The target is a GyrI-like small molecule binding domain-containing protein from Eubacteriales, possibly just one domain of it. Its site combines a helical surface, which carries both aromatic and charged side chains, with neighbouring strands and loops.

Target sequence: MPTTTYIIRFAHRAPTHSAPYEEQEHTTLAAAWESFRFFAEPDSAEVYSQIELVEYRYAEDTERMIARMEFSF

The binder is an antibody Fv with a heavy chain (HC) and a light chain (LC).

Starting design: VH: QVQLLQGGAGLLKPSETLSLTCAVYGGSVSSSRWSWIRQPPGKGLEWIGEISPRGRSHYNPSLESRISISVDTSKNQVFLRVRFVTAADTAVYFCSGPYVDPSTDDVYNIWGQGTMVTVSS VL: DIVMTQSPLSLPVTPGEPASISCRSSQSLQNEFGVNLIVWYLQKPGQAPHLLIYLASIRLSGVPGRFSGSGSGTDFTLKISRVEVEDVGVYYCMQTFQHPDTFGQGTKLEIK

The predicted pose of the binder on its target:
Amino acid sequence: MPTTTYIIRFAHRAPTHSAPYEEQEHTTLAAAWESFRFFAEPDSAEVYSQIELVEYRYAEDTERMIARMEFSF
Amino acid sequence: QVQLLQGGAGLLKPSETLSLTCAVYGGSVSSSRWSWIRQPPGKGLEWIGEISPRGRSHYNPSLESRISISVDTSKNQVFLRVRFVTAADTAVYFCSGPYVDPSTDDVYNIWGQGTMVTVSS
Amino acid sequence: DIVMTQSPLSLPVTPGEPASISCRSSQSLQNEFGVNLIVWYLQKPGQAPHLLIYLASIRLSGVPGRFSGSGSGTDFTLKISRVEVEDVGVYYCMQTFQHPDTFGQGTKLEIK
């Protein structure tokens, strides 16, 4: 099992019961960062209110914020 | 696996328009952010601009009135145009972009081979 | 524009010895969460640049373990623990914190 994973979380502007947010997992920070950059652009504001990238550590069951993009109107 | 092959004219007269292409092989032009970088002979690197996967461009302010970067998804190519060239635009021009392999999560740094562009004085 | 200043500009080294290249930025490259938005490239003679170090300290796949990046804020360092002949070329730092992306002047590493 990996000791660390990187998670991109997509918060929807209009969350529903069944899809309040979306997640992608990556095994490396480099891949996670590039995927975050791919989605963290103005056009994503049409669907998402926020995209964040977190580091998750399995042993501690803790998260650390790496990046966040908030889409305002 | 993903490769960038550059094309376009390399010798121009002043005031002409520089047109360069960057063909993407082994991947989709829509899957990445693509940048153009240039290097005058014997000098350092200069970032010209980029285009996002959704077609939004950002340009170096020093050049922005004269340049455009675009994508043609049907040809799987990225384009650079530089209008009103002068001798100061003489450089090797590179296209570049990241690629994240979805099966391995490896990140690759992909560059084209470079195109030498000479603008006569 | 963020100015990136490298030192030294020329770095003659004997194979097997360490090398160290400094890059300083005119403003902090660190985001609000402590991530440093700077990369390191090597351009070998006659070739396009290729990326060595991502986000100040992450070595990409295929990059030899003798390369390492460190630093924070405005001061960054690329180190080669034991230089090999194949490491010759020009090393560039580049900030990706804000547009326009800007490069350092380059450090030419050569075998003496």

Numbering runs sequentially along each chain, and residues without an HC or LC prefix belong to the target. All structures and outcomes here are computed, and none has been tested in the laboratory. Each trial mutates the current lead, initially the starting design, and is compared with it.

## Trial 1: An arginine and two leucines

What happens with HC E50->R, LC F33->L and LC I58->L? Predicted binding is weaker, so the starting design stays. HC R50 forms a salt bridge with E41, and LC L58 still touches L29. However, LC F33 in CDR-L1 lies across the strand from M65 to R68, and leucine reaches only M65 and A67. That reduced coverage may contribute.

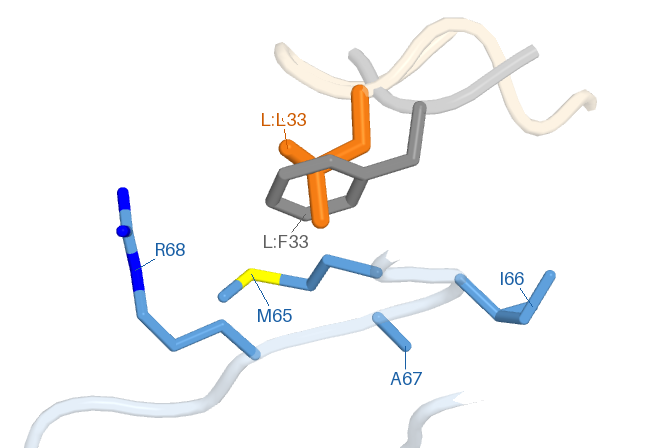
LC F33->L beside M65, I66, A67 and R68, with the old side chain gray, the new one orange and target residues blue, as in all close-ups. These views use one predicted model apiece and draw its polar contacts as dashes; the text goes by what most predictions agree on, which may be fewer bonds.

## Trial 2: Two glutamates and a valine

How do HC R33->E, HC D105->E and LC F33->V fare? The variant is a far poorer predicted binder and is dropped. The original residues contact R37, the H26–T27 stretch and the M65–R68 strand, respectively. The mutant has no reliably modelled position on the target, so its contacts cannot explain the loss.

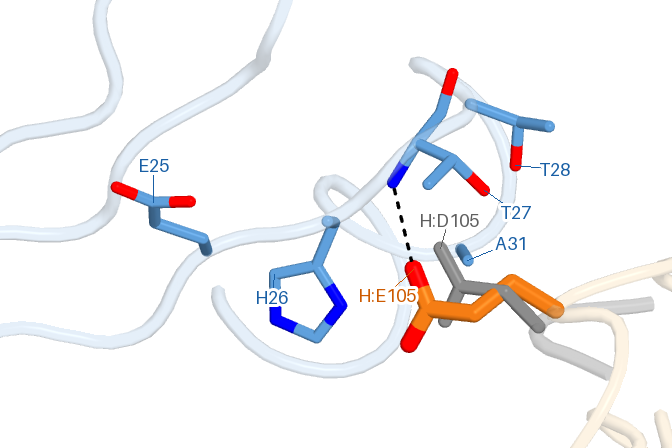
HC D105->E with E25, H26, T27, T28 and A31.

## Trial 3: Both third loops

What do HC P98->L and LC H99->Y bring? Computed binding goes up, and this becomes the current lead. The leucine rests against E34 as proline did, while the tyrosine only grazes R37. Elsewhere, HC E50 gains a salt bridge with R37 and HC R54 settles against F38, so the benefit may be indirect.

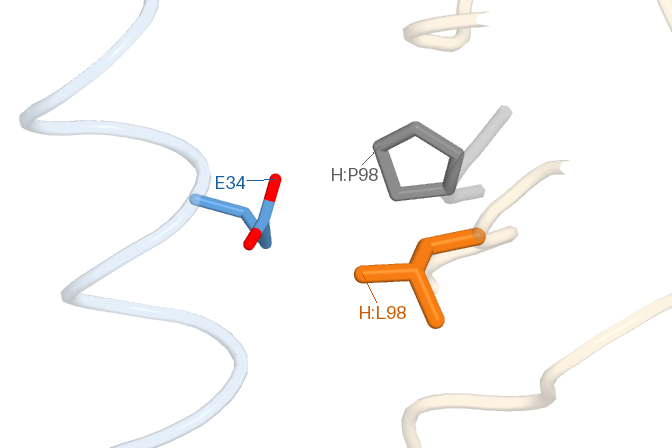
HC P98->L beside E34.

## Trial 4: Changing side-chain sizes

Where do HC R54->V, LC F33->W and LC Y54->M take the design? It is predicted to bind more weakly, and the current lead stands. Tryptophan covers the same strand residues as phenylalanine. Valine, though, loses the hydrogen bonds that HC R54 in CDR-H2 makes to S44 and the F38 backbone. In the framework, methionine gives up the tyrosine's hydrogen bond to E34 and its contact with W33. Either loss could matter.

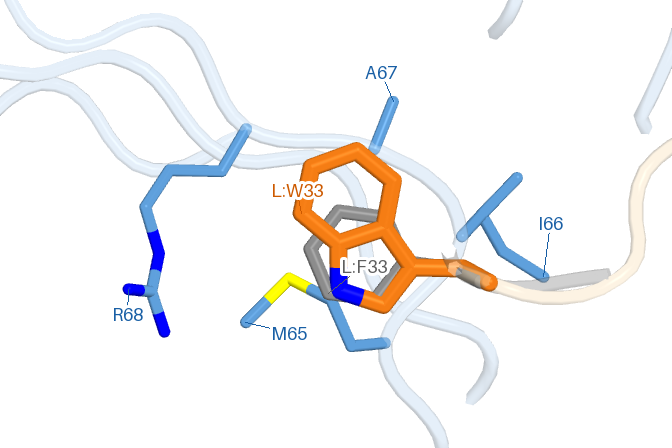
LC F33->W against M65, I66, A67 and R68.

## Trial 5: Threonine and valine

What follows from HC D106->T and LC L37->V? Predicted binding is stronger, and both mutations join the current lead. HC position 106 in CDR-H3 has no consistent target contact before or after, and LC V37 meets W33 just as leucine did. The contacts leave this gain unexplained.

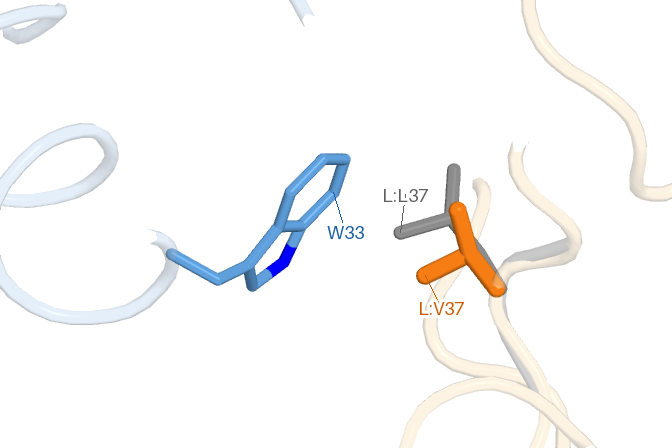
LC L37->V beside W33.

## Trial 6: Isoleucine and serine

How does the design respond to LC L55->I and LC Y99->S? Computed binding goes down, and neither is kept. Isoleucine in CDR-L2 preserves the hydrophobic contacts with L29 and W33, while serine loses the faint touch on R37. HC R54 also lets go of F38, E41 and S44, suggesting an effect that spreads across the interface.

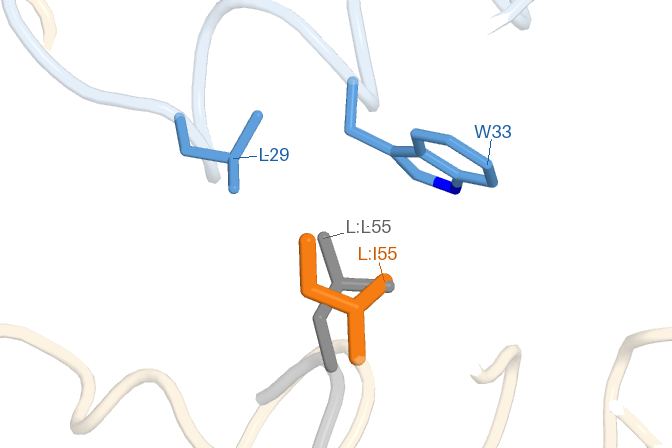
LC L55->I with L29 and W33.

## Trial 7: Hydrophobic for charged

What comes of HC R56->V with HC D105->L? Predicted binding is much weaker, and the current lead is unchanged. HC R56 forms salt bridges with E41 and D43, while HC D105 in CDR-H3 hydrogen-bonds along H26, T27 and T28. Hydrocarbon side chains can supply neither kind of bond, a plausible cause, although the mutant's placement is too uncertain to inspect.

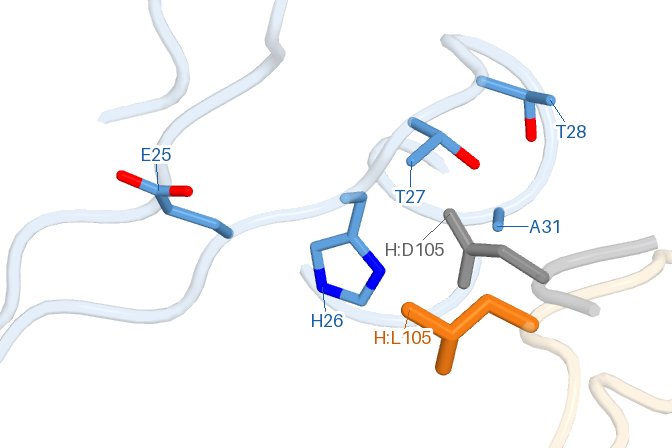
HC D105->L with E25, H26, T27, T28 and A31.

## Trial 8: Two aliphatic side chains

What is the effect of HC R33->L and LC Y54->I? Predicted binding is about the same, so the current lead stays. In CDR-H1, leucine gives up a salt bridge with E41, but it removes a positive charge close to R37 and adds contact with F38. LC I54 keeps A30 while losing W33 and E34. Gains and losses may cancel.

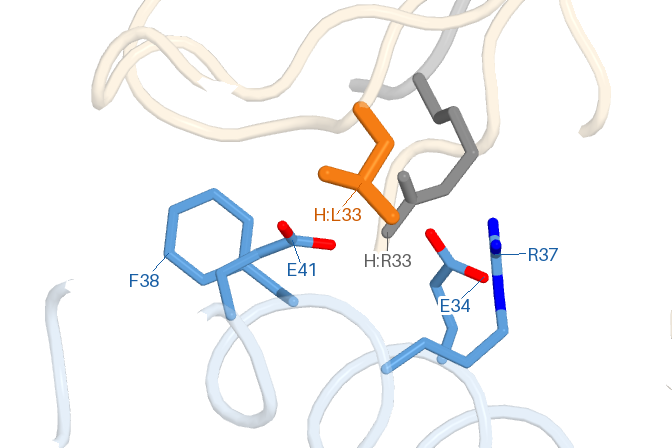
HC R33->L among E34, R37, F38 and E41.

## Trial 9: Acidic substitutions

How do HC P53->D and HC D105->E perform together? The design is predicted to bind far more weakly and is set aside. HC D53 still touches F38, but it puts a charge against an aromatic ring and removes proline's restraint on the loop. The longer HC E105 keeps its hydrogen bond to H26 but loses those to the T27 side chain and, from its own side chain, to the T28 backbone. Both mutations could be costly.

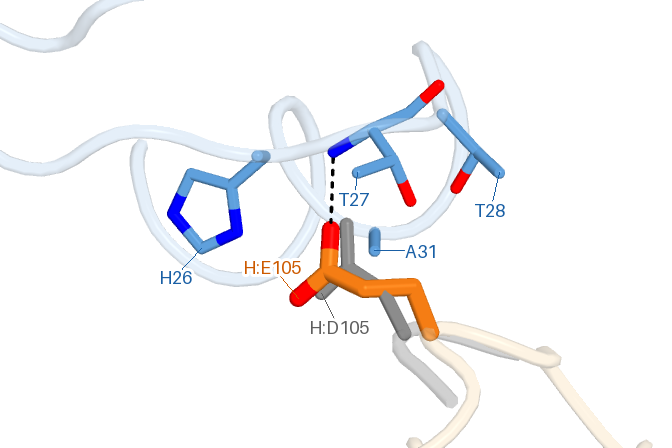
HC D105->E beside H26, T27, T28 and A31.

## Trial 10: Tyrosine, methionine and tryptophan

What results from HC R54->Y, HC V100->M and LC I58->W? Computed binding drops sharply, and none is retained. Methionine rests on A31, and tryptophan extends beyond L29 to Y6 and T28. HC Y54 still lies against F38, E41 and D43, but without arginine's hydrogen bonds. HC S52 also loses its bond to E41, and HC D105 its bonds to T28. Added bulk apparently does not make up for these polar losses.

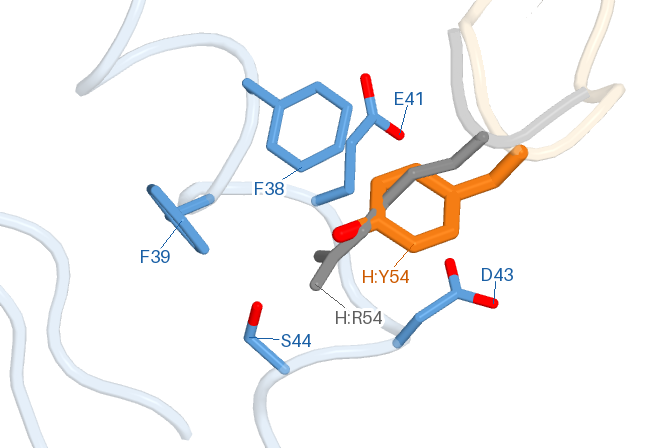
HC R54->Y with F38, F39, E41, D43 and S44.

## Trial 11: Within CDR-H3

What do HC V100->P and HC D105->N do? They give a poorer predicted binder, which is discarded. Proline loses valine's light touch on A31 and E34. Asparagine is similar in size to aspartate but neutral, and it no longer hydrogen-bonds to H26 or T27. This suggests the charge matters, though the proline may also reshape the loop.

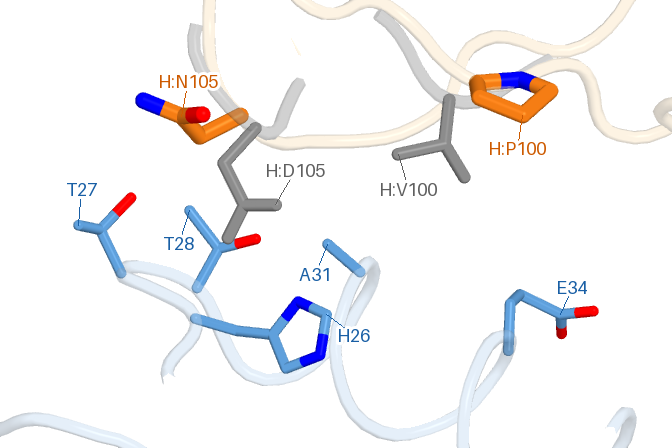
HC D105->N and HC V100->P with H26, T27, T28, A31 and E34.

## Trial 12: Moving an aromatic

How does HC R56->W combine with LC F33->L? Predicted binding is far weaker, leaving the current lead in place. Tryptophan still covers E41 and P42 and hydrogen-bonds to D43, but it cannot form arginine's salt bridges. LC L33 falls short of R68. Salt bridges gained by HC R33 and HC R54 seem not to compensate.

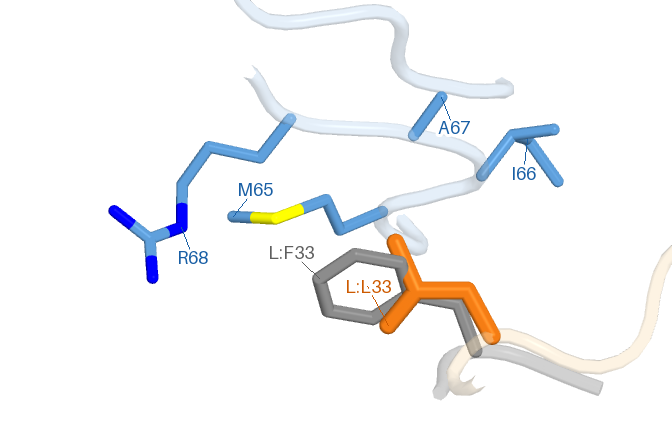
LC F33->L against M65, I66, A67 and R68.

## Trial 13: Two light-chain loops

What changes with LC Q30->S and LC I58->L? Computed binding holds roughly steady, and the pair is not adopted. LC position 30 stays clear of the target, while LC L58 keeps L29 and adds A30. This tolerance suggests that the other two mutations account for the loss in trial 1.

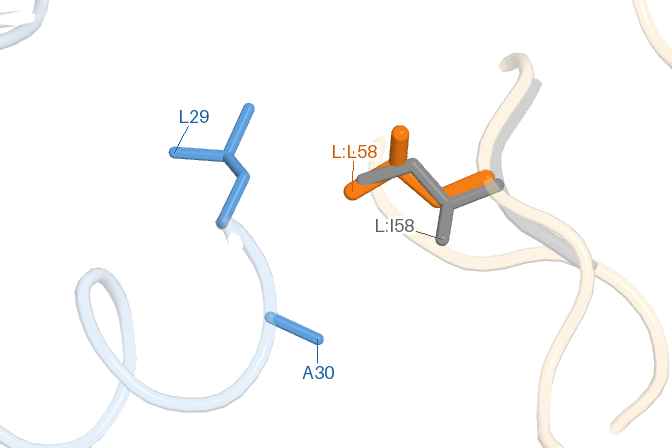
LC I58->L beside L29 and A30.

## Trial 14: Serine and isoleucine

What about HC R54->S and LC V35->I? The variant is predicted to bind more weakly and goes no further. LC I35 touches W33 and I66 as valine did. Serine hydrogen-bonds to E41 but loses F38, D43 and S44. As with valine and tyrosine here, the loss of arginine's far-reaching hydrogen bonds is a possible explanation.

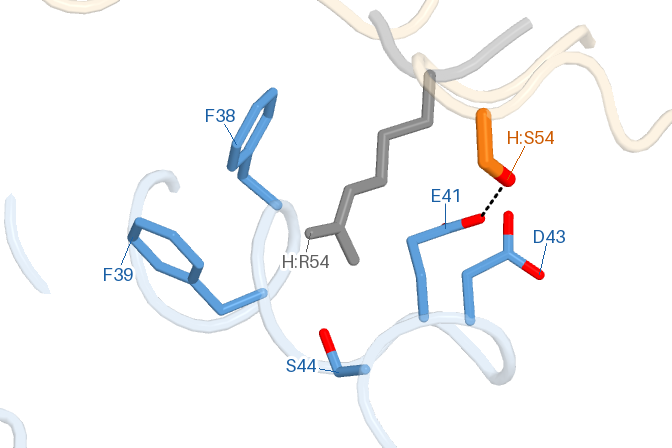
HC R54->S with F38, F39, E41, D43 and S44.

## Trial 15: Earlier residues revisited

What happens on restoring HC L98->P, HC T106->D and LC Y99->H? Computed binding goes down, so the current lead keeps its residues. Proline still meets E34, and the other two have no lasting target contact. HC R33 loses its salt bridge with E41, and HC R54 its packing against F38. The restored positions may act by arranging their neighbours, though their separate roles are unresolved.

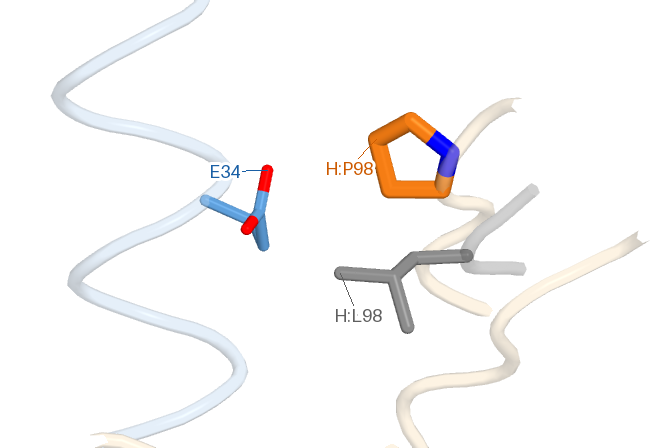
HC L98->P beside E34.

## Trial 16: Two arginines

How do HC R33->Y and HC R56->Q affect the design? Predicted binding is essentially unchanged, and the current lead remains. Tyrosine lies against R37, F38 and E41, hydrogen-bonding to E41 and to the backbone of the other two. Glutamine loses the arginine's hold on E41, P42 and D43. The tyrosine's new contacts may offset that loss.

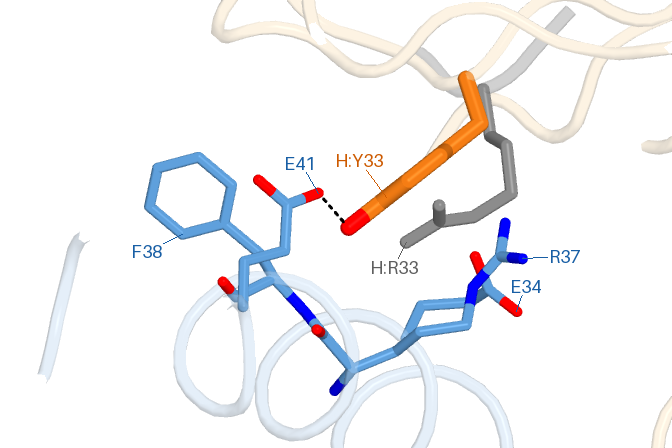
HC R33->Y among E34, R37, F38 and E41.

## Trial 17: Two tyrosines and a lysine

What do HC H58->Y, HC Y108->K and LC D101->Y produce? The variant is predicted to bind more tightly and becomes the current lead. None of the old residues has a stable target contact. Now HC Y58 hydrogen-bonds to E41 and LC Y101 to R37, while HC K108 stays out of contact. HC R33 also switches its salt bridge from E41 to E34. The tyrosines' reach is a plausible source of the gain, but no mutation is isolated.

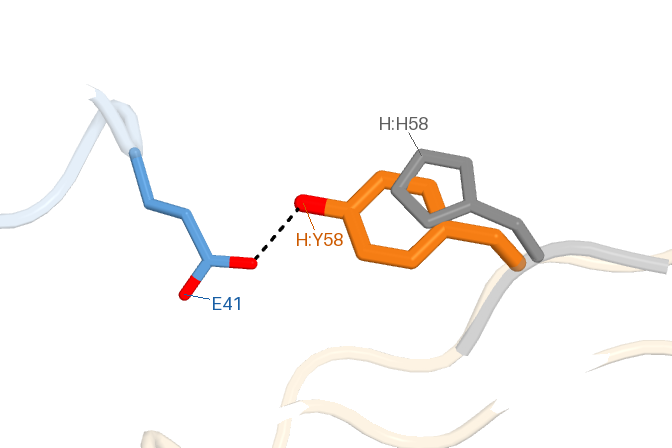
HC H58->Y beside E41.

## The resulting design

The trial 17 design is the best overall, a far better predicted binder than the start, with a confidently modelled interface. It carries HC H58->Y, HC P98->L, HC D106->T, HC Y108->K, LC L37->V, LC H99->Y and LC D101->Y.

Final design: VH: QVQLLQGGAGLLKPSETLSLTCAVYGGSVSSSRWSWIRQPPGKGLEWIGEISPRGRSYYNPSLESRISISVDTSKNQVFLRVRFVTAADTAVYFCSGLYVDPSTDTVKNIWGQGTMVTVSS VL: DIVMTQSPLSLPVTPGEPASISCRSSQSLQNEFGVNVIVWYLQKPGQAPHLLIYLASIRLSGVPGRFSGSGSGTDFTLKISRVEVEDVGVYYCMQTFQYPYTFGQGTKLEIK

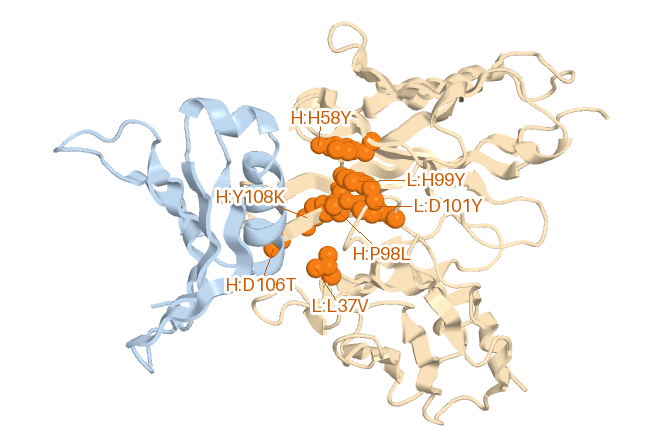
The whole final complex, with the target pale blue, the binder pale orange and side chains that differ from the start as orange spheres.

## What the target wants

Because mutations come in groups, each positional preference is an inference. The predictions favor aspartate at HC 105 for hydrogen bonding along H26–T28, and arginine at HC 54 for reaching F38 through S44. They also favor arginine at HC 56 beside D43, although glutamine is tolerated there alongside HC Y33. Around the charged pair R37 and E41, the favored arrangement is HC E50 and LC Y101 facing R37, with HC S52 and HC Y58 facing E41.

On the light-chain side, the predictions favor phenylalanine at LC 33 across M65–R68, and modest hydrophobic side chains at LC 35, 37, 55 and 58 around L29, W33 and I66. HC 33 appears more flexible, as does LC 54, although tyrosine there serves both W33 and E34.

The modelled results argue against lengthening or neutralizing HC D105, replacing HC R54, shrinking LC F33, placing a charge at HC 53 against F38, or trading polar bonds for bulk.